Biochemist: The target is the SLAP domain-containing protein from Bacillus taeanensis.

Target: MMKQELVYEPTWKRVLSEQDHDLIEKIFERTPPPTEGEIQFIPIRAAYNHRGDLIATALIQNSKNSSFSVYELTLIYKENGTELAKHVFTIPRLHIPPHTTMPWSFLFPKEAQDKKASLIEWELVWEPAMKG

Starting binder: MIDYEKYLKKMSKKELKKLLEDLKVIMFAYGGEEARKELKELLKKYGIPIDEEEPAEDIIEYLIKKIREILKQ

Here is the predicted structure of the unmutated complex.
């Protein structure tokens, strides 16, 4: 009944090319059916920048009936069940309406990383301020 | 307002493609003051001054748009 809608944070919209939009839309269309009542992260791409920060770009799928805001959100970057990085995020610009999917890039500073990542078959897992 | 197009037109296609990707990362990964700090650091690498009166997001959007236009020519 409630369909997911792909929405961009306004600042993202300002810099999206048609090519960027096509890529993100393609990934959104392949996203598995939402799990009702949950927040899920669908991987797009991970990379290191020149300083060794780990950048994980993902779709944030909000399948709740309420808005989701990123405030002191603990995210864990995992590969094959192993935690490789952990960081707390507060992103005032990002508000995710009910049943809405939005892309975002999460930067894990070098000091937040435990081990070198392969950047392959990774996931983001958030810790449970949300389980209430 | 700084004439950014003047600086961009002096850059090679290889440099412009690199700068474009780095600008996108700033826009997609950072917010607020962090984006400005990262932008200032990035543009310094290319000898490009930053307009201290403009929001970082406005500068990034303009640069990305102009780089894409230059690369299409």
């Amino acid at each position: 009944m409630m369909k997911q809608e792909l929405v961009y944070e306004p600042t993202w919209k300002r810099v999206l090319s048609e090519q960027d939009h096509d890529l993100i839309e393609k990934i959104f269309e392949r996203t598995p059916p939402p799990t009702e009542g949950e927040i899920q992260f669908i991987p797009i791409r991970a990379a290191y920048n020149h300083r060794g920060d780990l950048i994980a770009t993902a779709l944030i799928q909000n399948s709740k009936n309420s808005s989701f805001s990123v405030y002191e959100l603990t995210l864990i970057y995992k590969e094959n069940g192993t935690e490789l990085a952990k960081h707390v995020f507060t992103i005032p610009r990002l508000h995710i309406p009910p049943h809405t999917t939005m892309p975002w890039s999460f930067l894990f500073p070098k000091e937040a990383q435990d081990k070198k990542a392969s950047l392959i078959e990774w996931e983001l897992v958030w810790e449970p301020a949300m389980k209430g | 307002m700084i004439d950014y197009e003047k600086y961009l037109k002096k850059m090679s296609k290889k440099e412009l493609k690199k700068l474009l990707e780095d600008l996108k990362v700033i826009m997609f990964a950072y917010g607020g003051e962090e984006a400005r700090k990262e932008l200032k650091e990035l543009l310094k690498k290319y000898g490009i001054p930053i307009d201290e009166e403009e929001p970082a997001e406005d500068i990034i959007e303009y640069l990305i748009k102009k780089i894409r236009e230059i690369l299409k020519q």

Structural biologist: All structures and binding effects here are computed, not measured, and may be mistaken.

Biochemist: What do E38F, E41F and R68Q do to the interaction?

Structural biologist: They are predicted to loosen it. Binder Glu38 and Glu41 form salt bridges with target Arg51, which phenylalanine cannot replace, while binder Arg68 hydrogen-bonds to the backbone of target Val15. The variant has no reliable placement, and the starting design remains the incumbent.

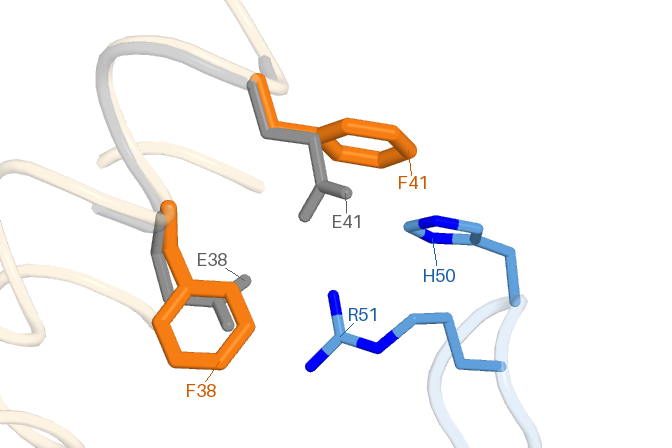
E38F and E41F overlaid on the earlier pose near target His50 and Arg51, with old side chains gray, new ones orange and target residues blue. The close-ups each come from a single predicted structure, whose polar contacts are dashed; the discussion ignores those that don't recur across predictions.

Biochemist: Do A29L, E41F and E57D disrupt association?

Structural biologist: Yes, modelled association weakens, with no convincing arrangement. Binder Ala29 rests against target Ser105, where leucine may be too bulky, and Glu41's charge is again removed. Binder Glu57 only grazes target Arg14.

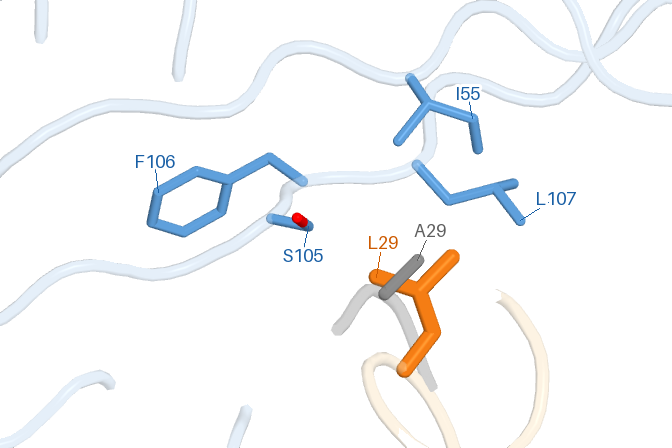
A29L near target Ile55, Ser105 and Leu107.

Biochemist: Could K24N and M27F boost binding?

Structural biologist: No, predicted binding falls. Binder Lys24 pairs with target Asp20, and binder Met27 lies against target Thr11 and Val15. Lost charge or a rigid ring could be responsible, but the new contacts are uncertain.

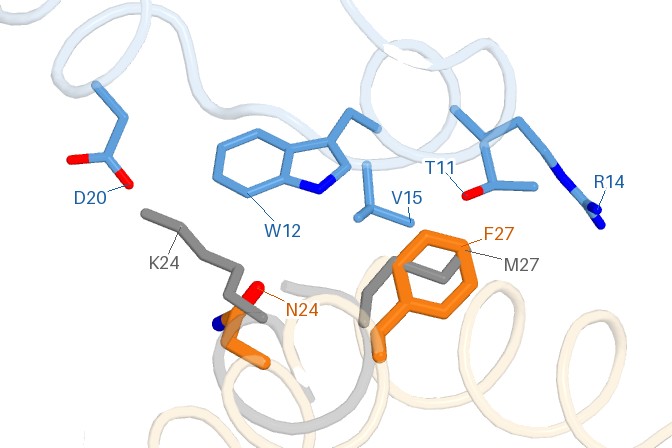
K24N and M27F near target Thr11, Val15 and Asp20.

Biochemist: Does a design with E15K, G31P and E34D bind better or worse?

Structural biologist: Neither; it is predicted to be about the same, so the incumbent stays. None of the new residues steadily touches the target. Binder Phe28 and Tyr30 lose backbone hydrogen bonds to target Ser105 and Arg93, perhaps because proline reshapes the loop, without evident cost.

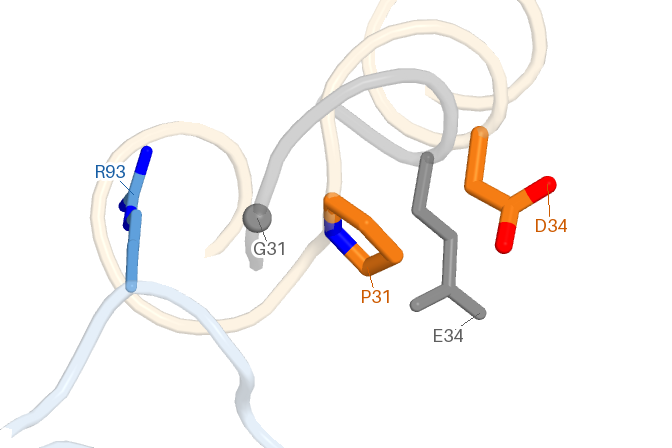
G31P and E34D with target Arg93.

Biochemist: Characterise the effect of M27Y, G31K and K44E.

Structural biologist: Unfavourable: computed binding suffers, and the binder's position becomes uncertain. Another ring replaces Met27, and binder Lys31 could bring positive charge near target Arg93. Binder Lys44 has no steady contact to lose.

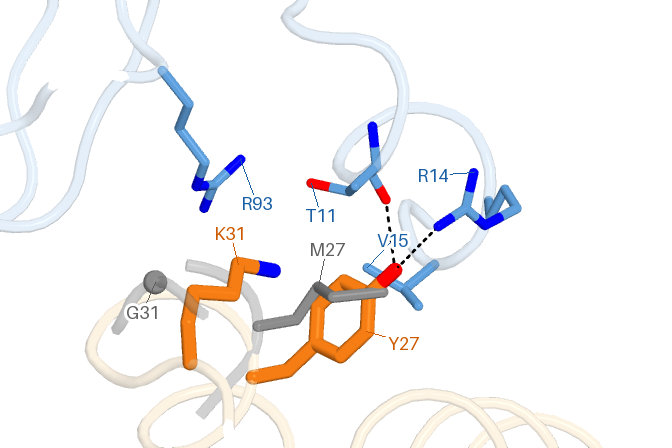
M27Y and G31K near target Thr11, Val15 and Arg93.

Biochemist: Do Y30R and E61K tend to improve or spoil binding?

Structural biologist: They tend to spoil it, in a prediction that leaves the geometry unsettled. Binder Tyr30 leans on target Leu107, and binder Glu61 pairs with target Arg14. Two new positive side chains probably suit this arginine-rich surface poorly.

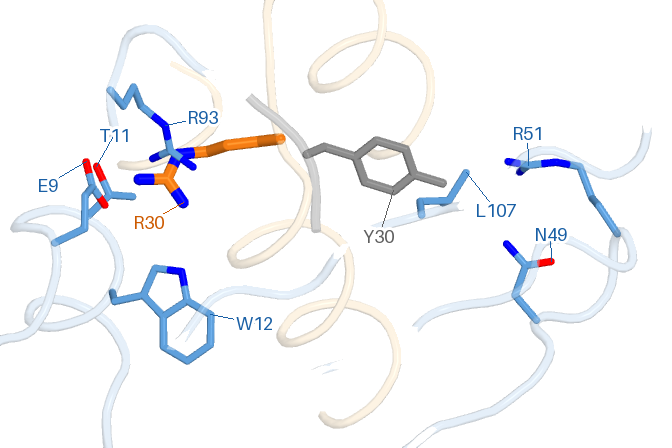
Y30R overlaid on the earlier pose near target Arg51, Arg93 and Leu107.

Biochemist: What do E21F and A35M do to the interaction?

Structural biologist: They tighten the modelled interaction, making this the incumbent. Glu21, in the binder's second helix, has no steady partner, whereas Phe21 meets target Ala47, Tyr48 and Asn49. That added packing plausibly helps, since binder position 35 stays unengaged, though neither mutation is tested alone.

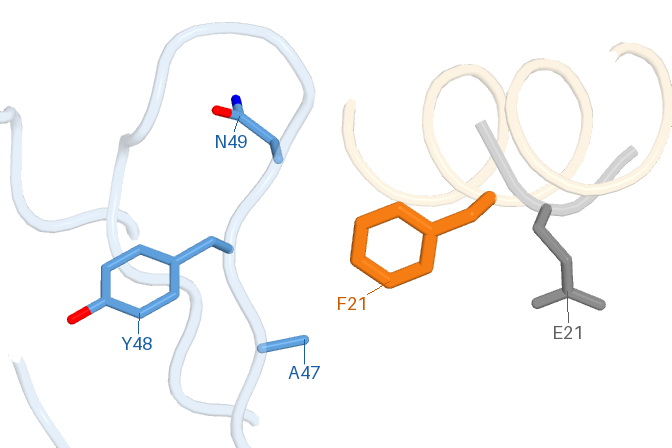
E21F beside target Ala47, Tyr48 and Asn49.

Biochemist: Do M27H and L42A disrupt association?

Structural biologist: Yes, severely, according to the prediction, and no dependable complex emerges. In the incumbent, Met27 touches target Thr11, Arg14 and Val15, while binder Leu42 touches target His50. Polar histidine and small alanine probably sacrifice hydrophobic packing.

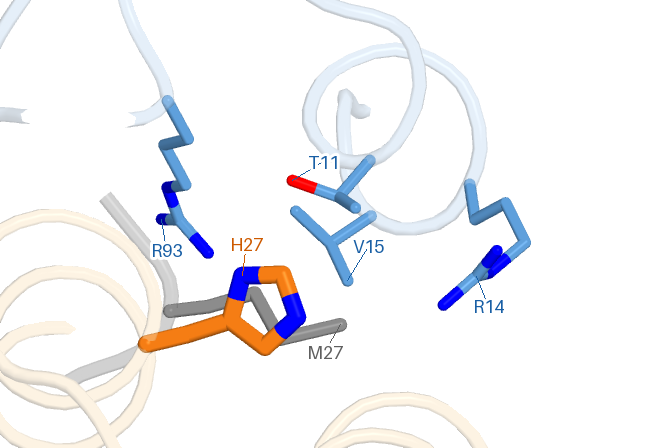
M27H near target Thr11, Arg14, Val15 and Arg93.

Biochemist: Could D22R boost binding?

Structural biologist: No, it is expected to reduce binding sharply. The incumbent's Asp22 sits against target His50 and hydrogen-bonds to its backbone. Long, positive arginine probably cannot reproduce that fit, although its own placement is unclear.

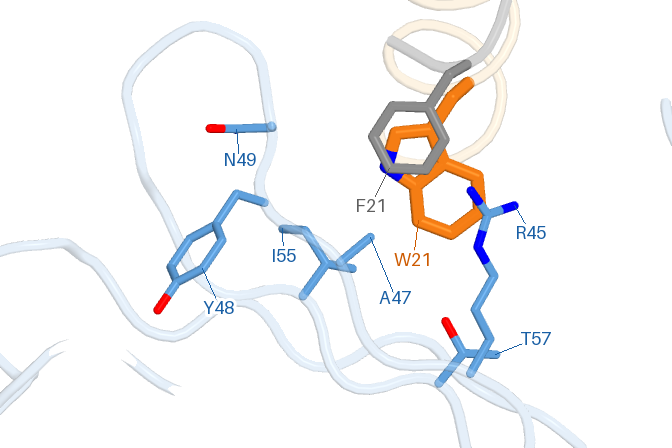
F21W, from the design considered next, near target Arg45, Ala47 and Ile55.

Biochemist: Just before D22R in the series comes a design with F21W and K45F. Does it bind better or worse than the same incumbent?

Structural biologist: Predicted binding is about level, so neither mutation is kept. Binder Trp21 retains target Ala47 but trades Tyr48 and Asn49 for Arg45 and Ile55. Binder Phe45 settles against target His50, while binder Glu61 leaves target Val15. Gains and losses may cancel, unlike with D22R.

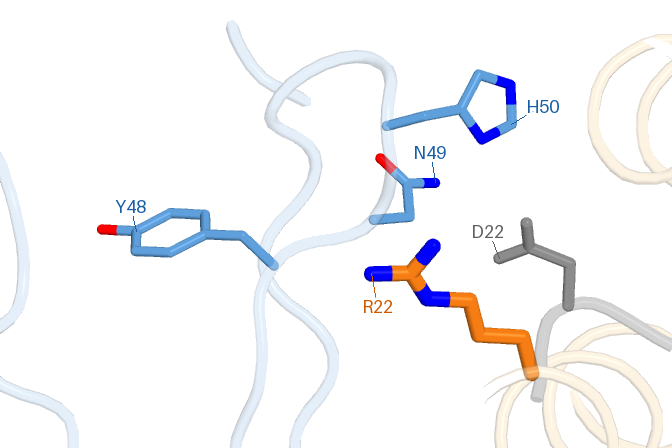
D22R near target Tyr48, Asn49 and His50.

Biochemist: Characterise the effect of Y30F.

Structural biologist: Strongly favourable: predicted binding improves greatly, and this becomes the incumbent. The binder's loop keeps its ring against target Leu107 but loses a hydrogen bond to target Arg51. Perhaps burying the hydroxyl costs more than that bond repays. A close approach between binder Lys24 and target Arg45, both positive, also disappears.

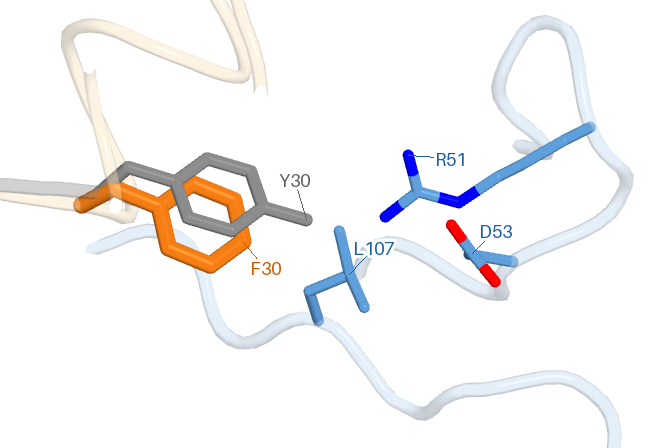
Y30F near target Arg51, Asp53 and Leu107.

Biochemist: Do E41R and L42Y improve or spoil binding?

Structural biologist: They are expected to spoil it. Binder Tyr42 gains hydrogen bonds to target Asn49 and Arg51, but binder Arg41 replaces a salt bridge to Arg51 with likely repulsion. Binder Asp22 also loses its hold on target His50.

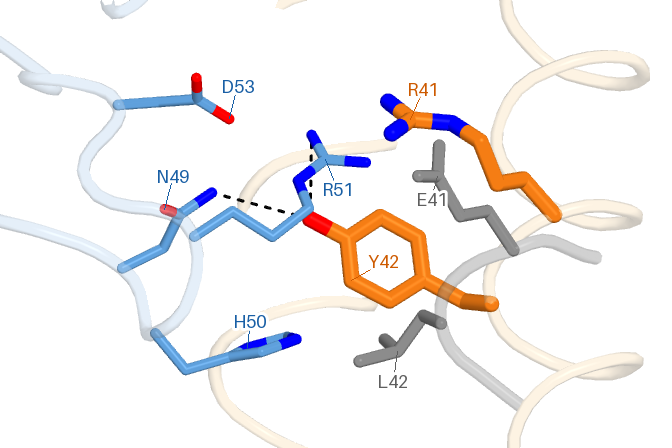
E41R and L42Y near target Asn49, His50 and Arg51.

Biochemist: What do K45F and P55K do to the interaction?

Structural biologist: They tighten it in the prediction, and both carry forward. Phe45, in the binder's third helix, replaces lysine against target His50, where a ring may fit better. Binder Glu41 gains a hydrogen bond to that histidine. Binder position 55 makes no steady contact, though a contribution remains possible.

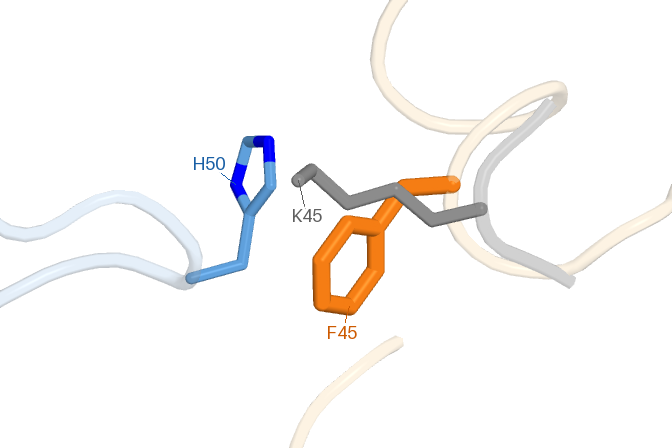
K45F beside target His50.

Biochemist: Do K18P, E41D and E57K disrupt association?

Structural biologist: Yes, computed association is far weaker. The binder's shorter Asp41 keeps the bridge to target Arg51 but loses the bond to His50. Binder Lys57 puts positive charge beside target Arg14, and Pro18 may distort the binder's second helix.

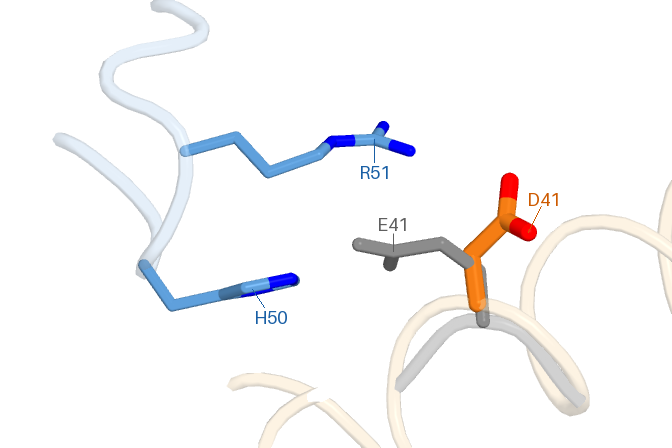
E41D beside target His50 and Arg51.

Biochemist: Could E38Q, F45P and D58K boost binding?

Structural biologist: No, predicted binding drops steeply. Binder Gln38 offers target Arg51 a hydrogen bond instead of a salt bridge, and binder Pro45 abandons target His50. Binder Lys58 loses the bridge to target Arg14; a new one from binder Glu57 apparently cannot compensate.

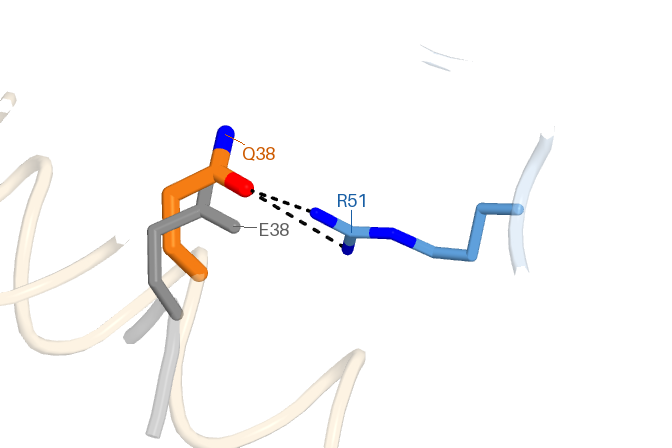
E38Q beside target Arg51.

Biochemist: Does a design with E38Q and E61N bind better or worse?

Structural biologist: Much worse, as modelled. These binder positions lose their salt bridges to target Arg51 and Arg14, respectively, and binder Asp58 loses its Arg14 bridge too. Neutral amides seem poor substitutes for these acids.

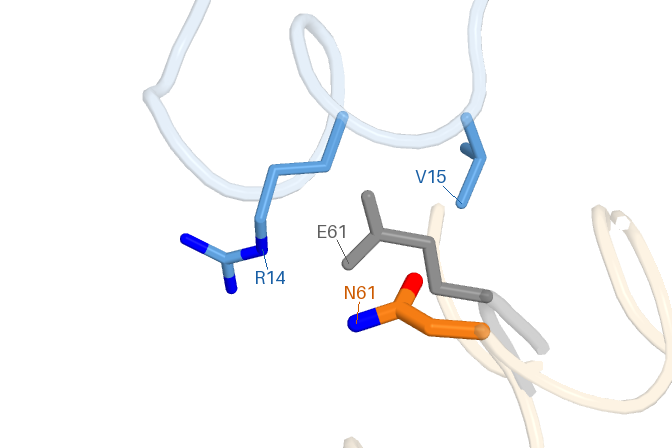
E61N near target Arg14 and Val15.

Biochemist: Characterise the effect of L8A, V25M and K65N.

Structural biologist: Favourable: computed binding improves, and all three are kept. Binder Met25 contacts target Ile55 as valine does, perhaps more snugly, while binder positions 8 and 65 have no steady partners. The contacts alone don't explain the gain.

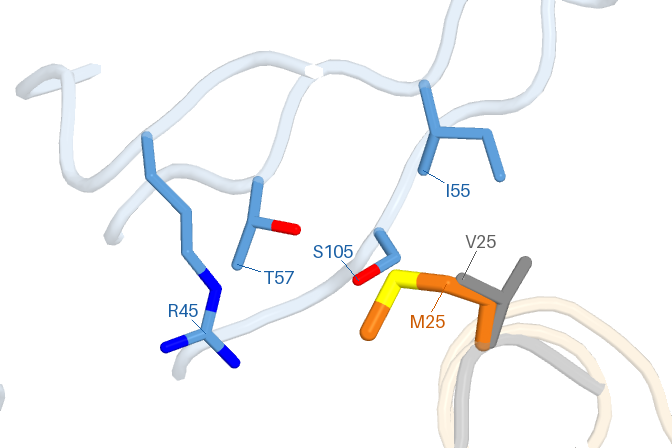
V25M near target Arg45, Ile55, Thr57 and Ser105.

Biochemist: Does E57W tend to improve or spoil binding?

Structural biologist: It tends to spoil predicted binding. Trp57, in the binder's fourth helix, lies against target Arg14, which glutamate only brushes. Negative charge nearby may be worth more than the extra packing.

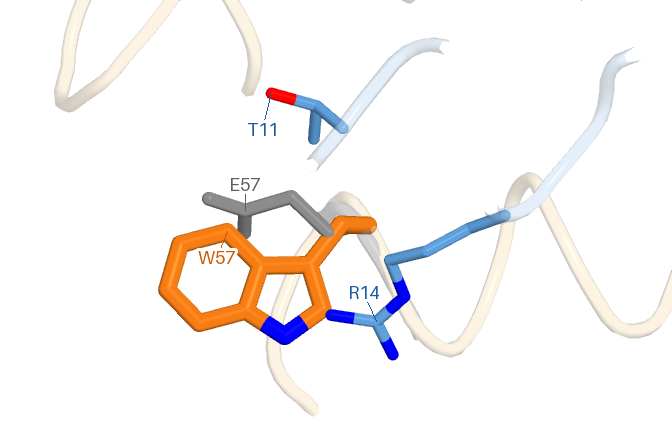
E57W near target Thr11 and Arg14.

Biochemist: Which design is best overall?

Structural biologist: The one carrying L8A, E21F, V25M, Y30F, A35M, K45F, P55K and K65N, predicted to bind far better than the start: MIDYEKYAKKMSKKELKKLLFDLKMIMFAFGGEEMRKELKELLKFYGIPIDEEEKAEDIIEYLINKIREILKQ

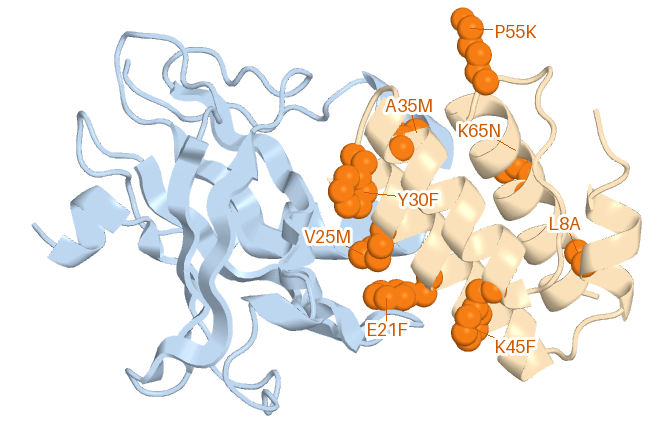
The final complex, with the target pale blue, the binder pale orange and side chains that differ from the start as orange spheres.

Biochemist: What does this target want from a binder?

Structural biologist: The predictions favour hydrophobic packing from the binder's second helix and adjoining loop: Phe21 on target Ala47, Met25 on Ile55, Met27 and Phe28 around Val15, small Ala29 on Ser105, and Phe30, rather than tyrosine, on Leu107.

Around that, they favour complementary charges: binder Glu38 and Glu41 facing target Arg51, Asp58 and Glu61 facing target Arg14, and Lys24 facing target Asp20. Binder Asp22, Leu42 and Phe45 gather around target His50.

They disfavour arginine at binder position 22 and tryptophan at 57. Designs with rings at 27, prolines within helices, or neutralised or reversed interface acids also fare worse, though those lessons come from combined mutations.